User: What is the target, and where does the nanobody sit on it?

Target: MATLPDKKQDFQWGVWVWIKWKPGAPEGAWNHWKSLSEVKQAWSTSGQWDCALWVDVQDPEAVEQFVWKEIRSNSWVEKTDTNWAKKWW

Starting nanobody: QVQLQESGGGLVQAGGSLRLSCAASGSISSFFAVDWDRQAPGKQRELVATISGSGFTAYADSVKGRFTISRDNAKNTVYLQMNSLKPEDTAVYYCNAKEPRSSTSEKDYWGQGTQVTVSS

Predicted structure:
């Protein structure tokens, strides 16, 4: 069972990173992201974004570095958006 | 300020190999990604291969298994090893280096291109 973060209590803030691929992105372009311990979930999505990652990084400066170094460094990534989020229940 | 110069192109028979080089006038360690793109006559430019600052690589499906991108930080050079070349690989190949400009944007540097021609 997961430890509740607050007491760290029930839920910590986390980060969604939304990703749009360039046209022609190759099959498996996301494979590197599977090996990153910070990436806890990855989802295909509909709408204006192609996928979303749930990223467990708590420091805002570290989130920015992570997105640049590990996500945007894949040149098939056209754009990203970073959203802090906290689970209600 | 940063300049990129491609070299290593030329004419080669189908099935042959070429190695392209992209030499930078500054340190390539400051770029978070370096790419090879290509543009054939009458076609749109396409991303062929990318290498990140941490060394991760990705390839377009059309070249996967035949092309290998690599970098040598000491020589400030990125390479594209092209094996099993096909006439369809005929294009001008461009090097593109990406440098952070702000927290949300980057600056692209482009070389002049090198011609690769693969004859049947």
């Amino acid at each position: 069972m997961a430890t509740l973060p607050d007491k760290k209590q029930d839920f910590q803030w986390g980060v969604w990173v939304w990703i749009k691929w360039k046209p022609g992105a190759p099959e498996g372009a996301w494979n590197h992201w599977k090996s990153l311990s910070e990436v806890k979930q990855a989802w295909s999505t509909s709408g204006q974004w192609d996928c979303a990652l749930w990223v467990d990084v708590q420091d805002p400066e570290a989130v920015e570095q992570f997105v640049w170094k590990e996500i945007r460094s894949n040149s098939w990534v056209e754009k990203t958006d970073t959203n802090w989020a906290k689970k209600w229940w | 300020q940063v300049q990129l110069q491609e070299s290593g192109g030329g004419l080669v028979q189908a099935g042959g190999s070429l190695r392209l080089s992209c030499a930078a006038s500054g340190s390539i360690s400051s770029f978070f990604a370096v790419d090879w793109d290509r543009q054939a006559p009458g076609k749109q430019r396409e991303l062929v291969a990318t290498i990140s600052g941490s060394g991760f690589t990705a390839y377009a499906d059309s070249v996967k298994g035949r092309f290998t991108i690599s970098r040598d930080n000491a020589k400030n050079t990125v390479y594209l090893q092209m094996n099993s070349l096909k006439p369809e690989d005929t294009a001008v190949y461009y090097c593109n280096a990406k440098e952070p400009r702000s927290s949300t944007s980057e600056k692209d540097y482009w070389g002049q291109g090198t011609q690769v021609t693969v004859s049947s």

Model: The target is a bacterial protein with an AsnC/Lrp transcription regulator ligand binding domain. The site combines helical residues, including His32, Glu64, Trp68, Arg72 and Ser73, with loop residues such as Asn74, Ser75 and Trp76. Every structure and binding outcome here comes from computation, not experiment. Numbering runs sequentially along each chain, not by an antibody scheme, and all edits are to the nanobody.

User: What do p.Phe32Leu and p.Phe56Gln do to the starting design?

Model: In CDR1, Phe32 rests against target Trp68, Arg72 and Ser73, while Phe56 in CDR2 meets target His32. This variant is predicted to bind much more weakly, with no reliable pose. Losing two aromatic surfaces together may cost too much packing.

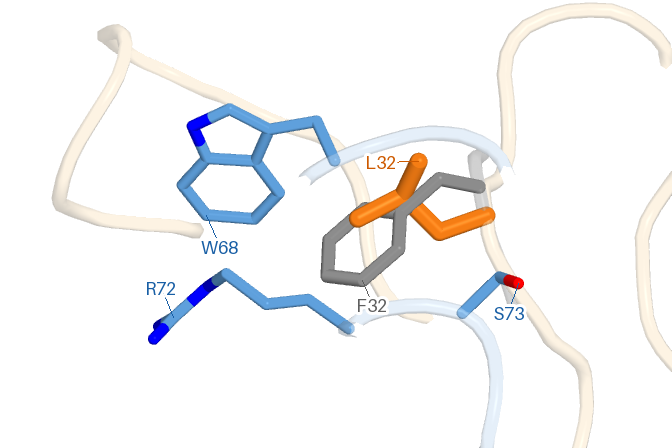
p.Phe32Leu beside target Trp68, Arg72 and Ser73, with the old side chain gray, the new one orange and target residues blue. The close-ups each come from a single predicted structure, whose polar contacts are dashed; the text goes by what most predictions agree on, which may be fewer bonds.

User: What about p.Ile28Val with p.Lys98Phe?

Model: Ile28 in CDR1 has no stable target contact, and Lys98 in CDR3 lies near the like-charged target Lys22. Predicted binding is much weaker, and no dependable pose emerges. The contacts don't explain why, since removing that repulsion might have helped.

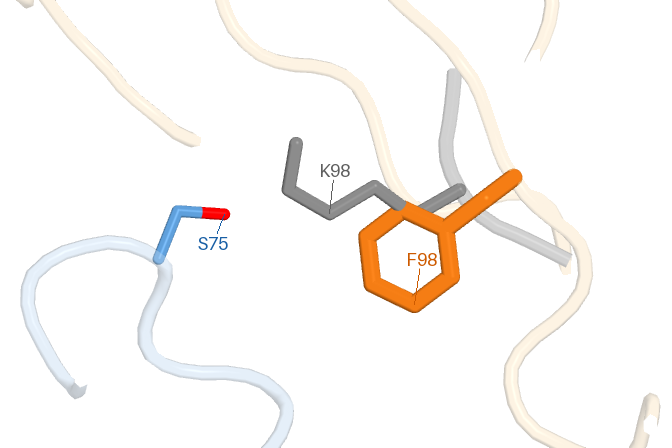
p.Lys98Phe near target Ser75, overlaid on the starting pose.

User: And p.Phe32Thr with p.Ala58Leu?

Model: Phe32 covers target Trp68, Arg72 and Ser73, and Ala58 in CDR2 touches target Trp76. The variant is predicted to bind more tightly and becomes the working design. Thr32 keeps only target Ser73, which binder Ala33 stops touching, but Leu58 spans target Ala29 and Trp76. That added hydrophobic packing may outweigh the losses.

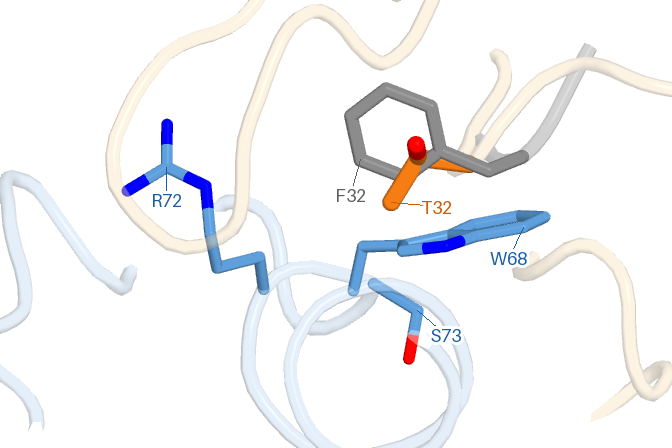
p.Phe32Thr with target Trp68, Arg72 and Ser73.

User: How do p.Ser103Tyr and p.Glu106Met fare?

Model: Both are in CDR3, where Ser103 touches target Glu64 and Glu106 currently has no steady partner. The pair is predicted to bind much more weakly. The pose is uncertain, though less polar side chains may suit this charged patch poorly.

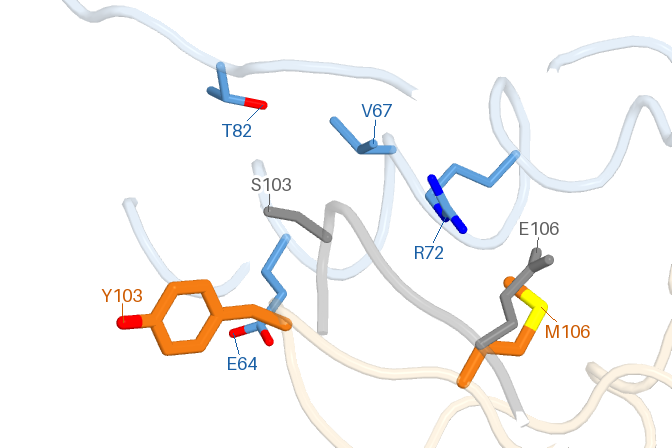
p.Ser103Tyr and p.Glu106Met overlaid on the working design's pose, with target Glu64, Val67, Arg72 and Thr82.

User: What happens with p.Ser54Thr, p.Tyr59Phe and p.Thr104Asn?

Model: In CDR2, Ser54 grazes target His32 and Glu70, and Tyr59 grazes target Pro26 and Trp76. The Thr104 backbone in CDR3 hydrogen-bonds to target Arg72. Predicted binding is about the same, so the working design stays. Thr54 gains target Lys69, Phe59 remains peripheral, and Asn104 loses the bond, only brushing target Trp68. Gain and loss may cancel.

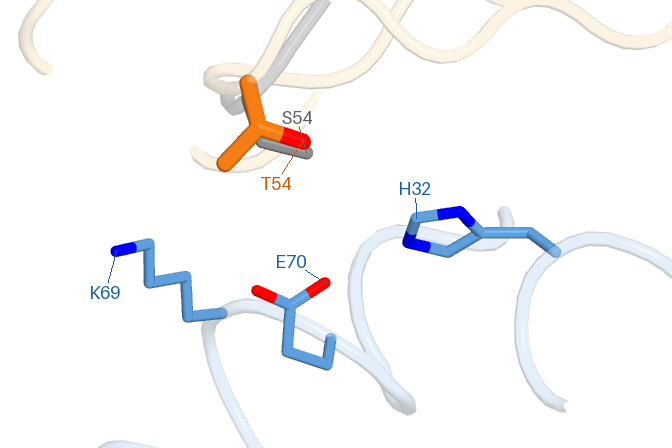
p.Ser54Thr with target His32, Lys69 and Glu70.

User: What about p.Thr32Phe, p.Ser54Thr and p.Pro100Gln together?

Model: Thr32 touches target Ser73, Ser54 skims target His32 and Glu70, and Pro100 in CDR3 leans on target Trp68. This combination is predicted to bind more tightly and is the new working design. Phe32 regains target Trp68 and Arg72, Thr54 meets target Lys69, and Gln100 keeps target Trp68 while hydrogen-bonding to target Glu64. Binder Ala33 recovers its contact, though Ser103 leaves target Glu64. Restored aromatic packing and the new bond probably both help.

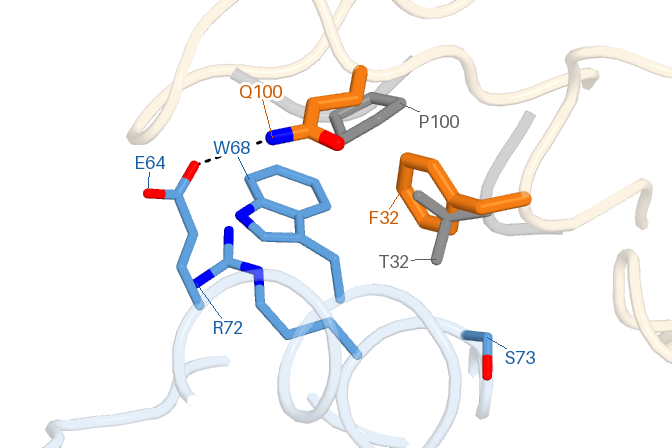
p.Thr32Phe and p.Pro100Gln with target Glu64, Trp68, Arg72 and Ser73.

User: And p.Ala33Gln with p.Thr54Trp?

Model: Ala33 in CDR1 sits against target Ser73, and Thr54 against target Lys69. The variant is predicted to bind much more weakly. Gln33 adds target Ser75 and Trp54 adds target Ser73, but binder Phe56 loses target Ser73, and framework Lys64 loses its hydrogen bond to the target Glu27 backbone. The extra bulk may shift the nanobody.

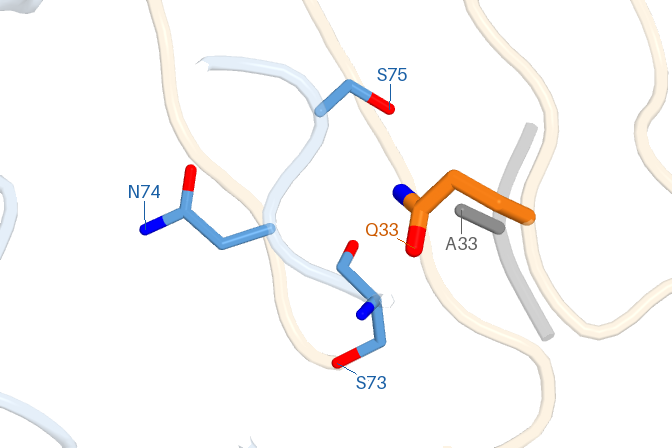
p.Ala33Gln with target Ser73, Asn74 and Ser75.

User: How about p.Tyr59Phe with p.Ser103Trp?

Model: Tyr59 skims target Pro26 and Trp76, and the Ser103 backbone hydrogen-bonds to target Trp68. Binding is predicted to be weaker. Those contacts survive and Trp103 adds packing on target Glu64, so the contacts offer no clear explanation.

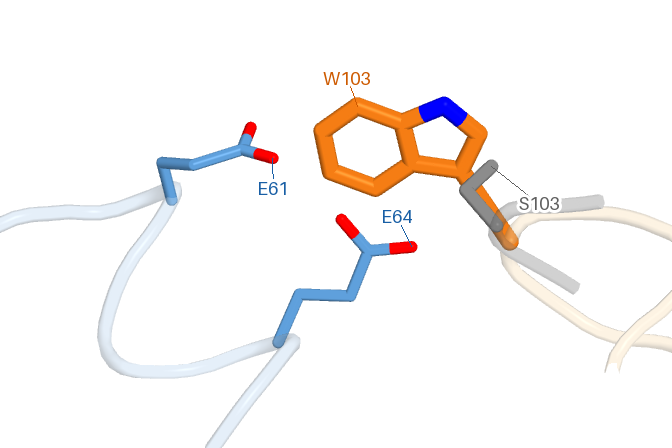
p.Ser103Trp with target Glu61 and Glu64.

User: What do p.Phe56Tyr and p.Leu58Ile do?

Model: Phe56 lies against target His32, Ser73 and Asn74, and Leu58 against target Pro26, Ala29 and Trp76. Together the edits are predicted to bind more tightly, and both enter the working design. Tyr56 keeps the packing and hydrogen-bonds to target Ser73 and the backbones of target Glu70 and Asn74. Ile58 settles on target Asn74 and Trp76, while binder Thr54 leaves target Lys69. The added hydroxyl plausibly helps by satisfying polar groups at the helix end.

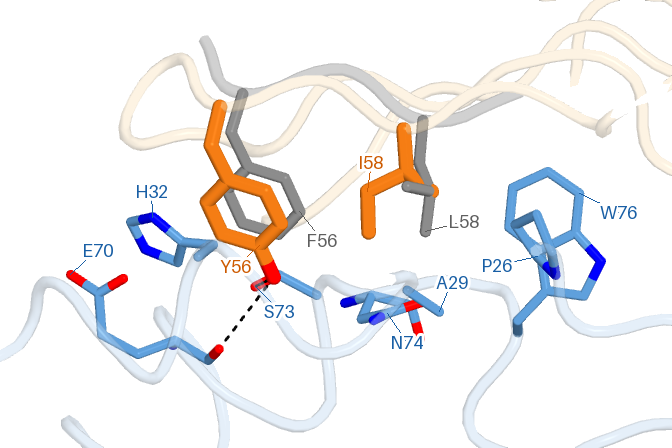
p.Phe56Tyr and p.Leu58Ile with target Pro26, Ala29, His32, Glu70, Ser73, Asn74 and Trp76.

User: And p.Phe32Met with p.Ser52Asn?

Model: Phe32 covers its usual patch, and Ser52 in CDR2 just reaches target Ser73. This variant is predicted to bind more weakly. Met32 keeps the same partners and Asn52 hydrogen-bonds to target Ser73. Binder Tyr56, however, loses target Ser73 and Glu70, gaining a bond to the target His32 backbone. Asn52 may be competing with it.

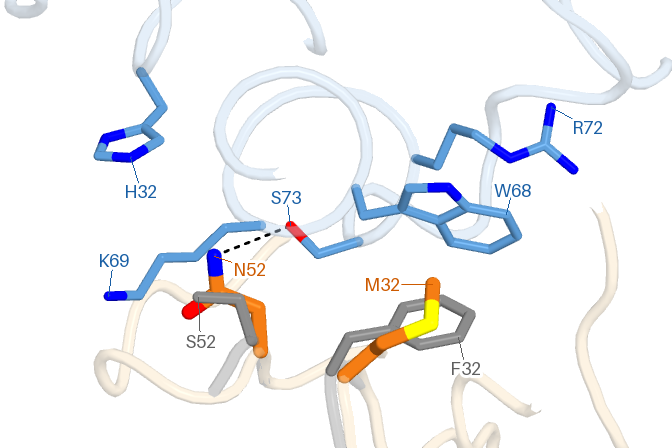
p.Phe32Met and p.Ser52Asn with target His32, Trp68, Lys69, Arg72 and Ser73.

User: What about p.Phe32Gln with p.Lys98Asp?

Model: Phe32 meets target Trp68, Arg72 and Ser73, and Lys98 remains near target Lys22. The prediction is weaker binding. Gln32 keeps that packing and bonds to the target Trp68 backbone, but Asp98 finds no steady partner. Binder Gln100 and Ser103 lose their hold on target Glu64 and Trp68, suggesting that CDR3 is unsettled.

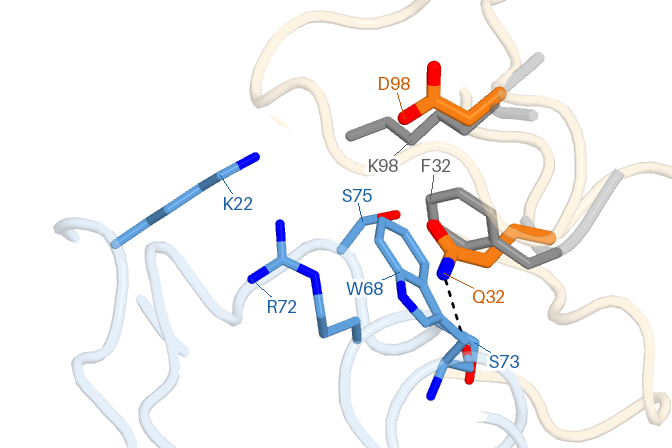
p.Phe32Gln and p.Lys98Asp with target Lys22, Trp68, Arg72, Ser73 and Ser75.

User: How do p.Ile58Tyr and p.Lys98Gln fare?

Model: Ile58 nestles against target Asn74 and Trp76, with Lys98 close to target Lys22. The pair is predicted to bind much more weakly and has no trustworthy pose. Tyrosine may be too bulky here, or Lys98 may support the shape of CDR3.

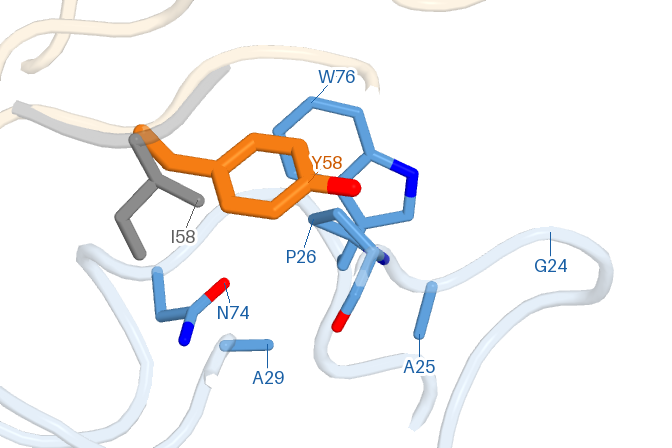
p.Ile58Tyr overlaid on the working design's pose, with target Gly24, Ala25, Pro26, Ala29, Asn74 and Trp76.

User: And p.Tyr56Phe with p.Ile58Ala?

Model: Tyr56 bonds to target Glu70, Ser73 and Asn74, while Ile58 touches target Asn74 and Trp76. Predicted binding weakens. Phe56 retains packing on target His32 and Asn74 without hydrogen bonds, and Ala58 reaches only target Trp76. Both losses probably contribute.

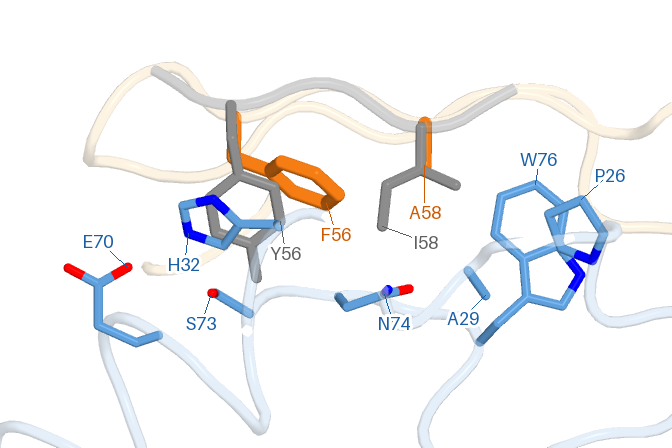
p.Tyr56Phe and p.Ile58Ala with target Pro26, Ala29, His32, Glu70, Ser73, Asn74 and Trp76.

User: What happens with p.Tyr56Arg, p.Thr104Tyr and p.Glu106Tyr?

Model: Tyr56 holds its hydrogen-bond network, Thr104 brushes target Trp68, and Glu106 rests on that same tryptophan. This variant is predicted to bind much more weakly. Arg56 bonds to target His32 and forms a salt bridge with target Glu70, but abandons target Ser73 and Asn74. The new tyrosines gain no partners. A salt bridge may be poor compensation for the lost network.

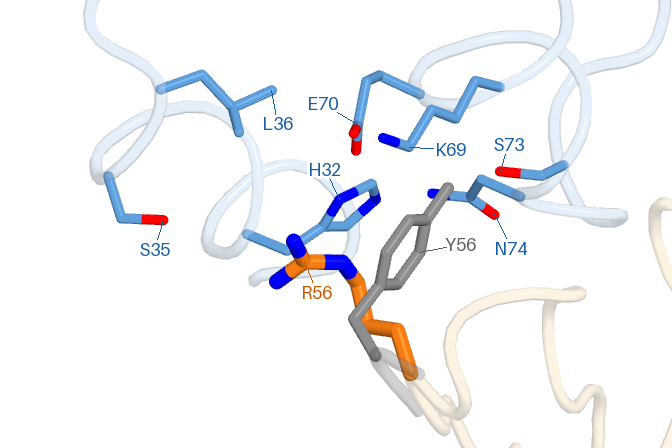
p.Tyr56Arg with target His32, Ser35, Leu36, Lys69, Glu70, Ser73 and Asn74.

User: How about p.Thr50Met with p.Glu106Phe?

Model: Thr50 in CDR2 hydrogen-bonds to target Ser75 and lies against target Trp76, while Glu106 touches target Trp68. Much weaker binding is predicted, without a reliable pose. Methionine lacks threonine's hydroxyl and may crowd the target loop, though either edit could be responsible.

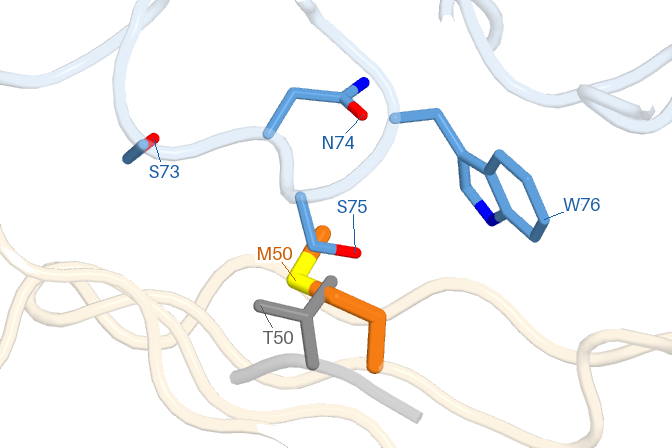
p.Thr50Met overlaid on the working design's pose, with target Ser73, Asn74, Ser75 and Trp76.

User: And p.Thr50Asn with p.Ser52Tyr?

Model: Thr50 engages target Ser75 and Trp76, and Ser52 grazes target Ser73. Predicted binding is essentially unchanged, so the working design stays. Asn50 bonds to target Ser75 and the target Ser73 backbone. Tyr52 meets target His32, Ser73 and Asn74 and bonds to the target Glu70 backbone, and binder Glu106 gains a salt bridge with target Arg72. However, binder Tyr56 loses target Glu70 and Ser73, so one tyrosine may simply take over from the other.

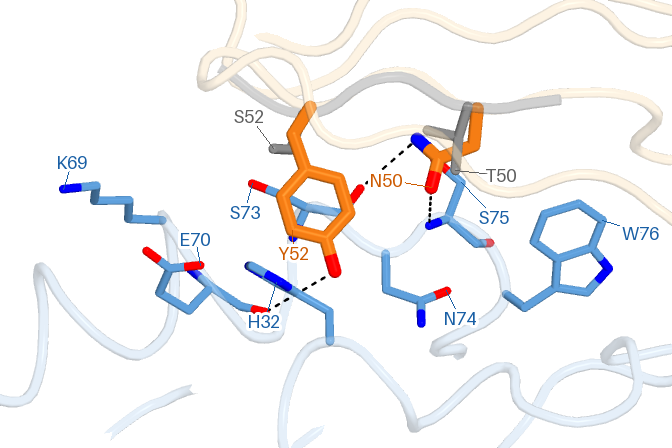
p.Thr50Asn and p.Ser52Tyr with target His32, Lys69, Glu70, Ser73, Asn74, Ser75 and Trp76.

User: Which design is best overall?

Model: The working design, carrying p.Ser54Thr, p.Phe56Tyr, p.Ala58Ile and p.Pro100Gln, is predicted to bind much more tightly than the start, with a confidently modelled interface.

Final nanobody: QVQLQESGGGLVQAGGSLRLSCAASGSISSFFAVDWDRQAPGKQRELVATISGTGYTIYADSVKGRFTISRDNAKNTVYLQMNSLKPEDTAVYYCNAKEQRSSTSEKDYWGQGTQVTVSS

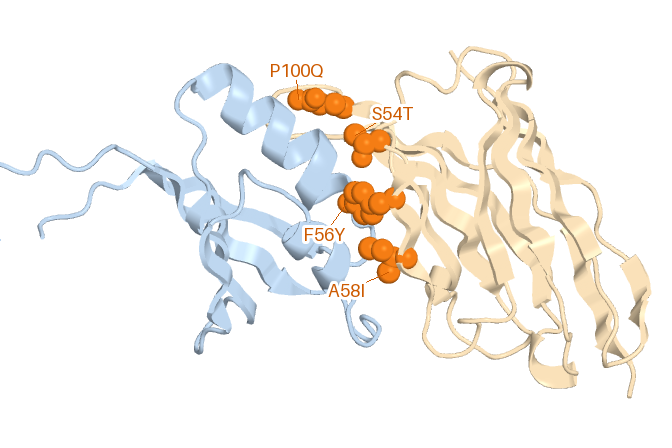
The final complex, with the target pale blue, the nanobody pale orange and side chains that differ from the start as orange spheres.

User: What does this target want from a binder?

Model: The predictions favor Phe32 across target Trp68, Arg72 and Ser73, Tyr56 bonding at the helix end, and a branched aliphatic residue at binder position 58 beside target Trp76. Framework Leu47 and Ala60 also meet that tryptophan. Target Ser75 takes polar partners, Asp35 and Thr50, while target Glu64 pairs with Gln100.

Because the edits come in groups, individual effects remain inferences. The predictions lean against enlarging binder positions 33 and 54 together, placing aromatics at 58 or 103, putting hydrophobic residues at 50 or 106, and disrupting Tyr56's bonds without replacing them. They also favor keeping Lys98, despite the like charge nearby.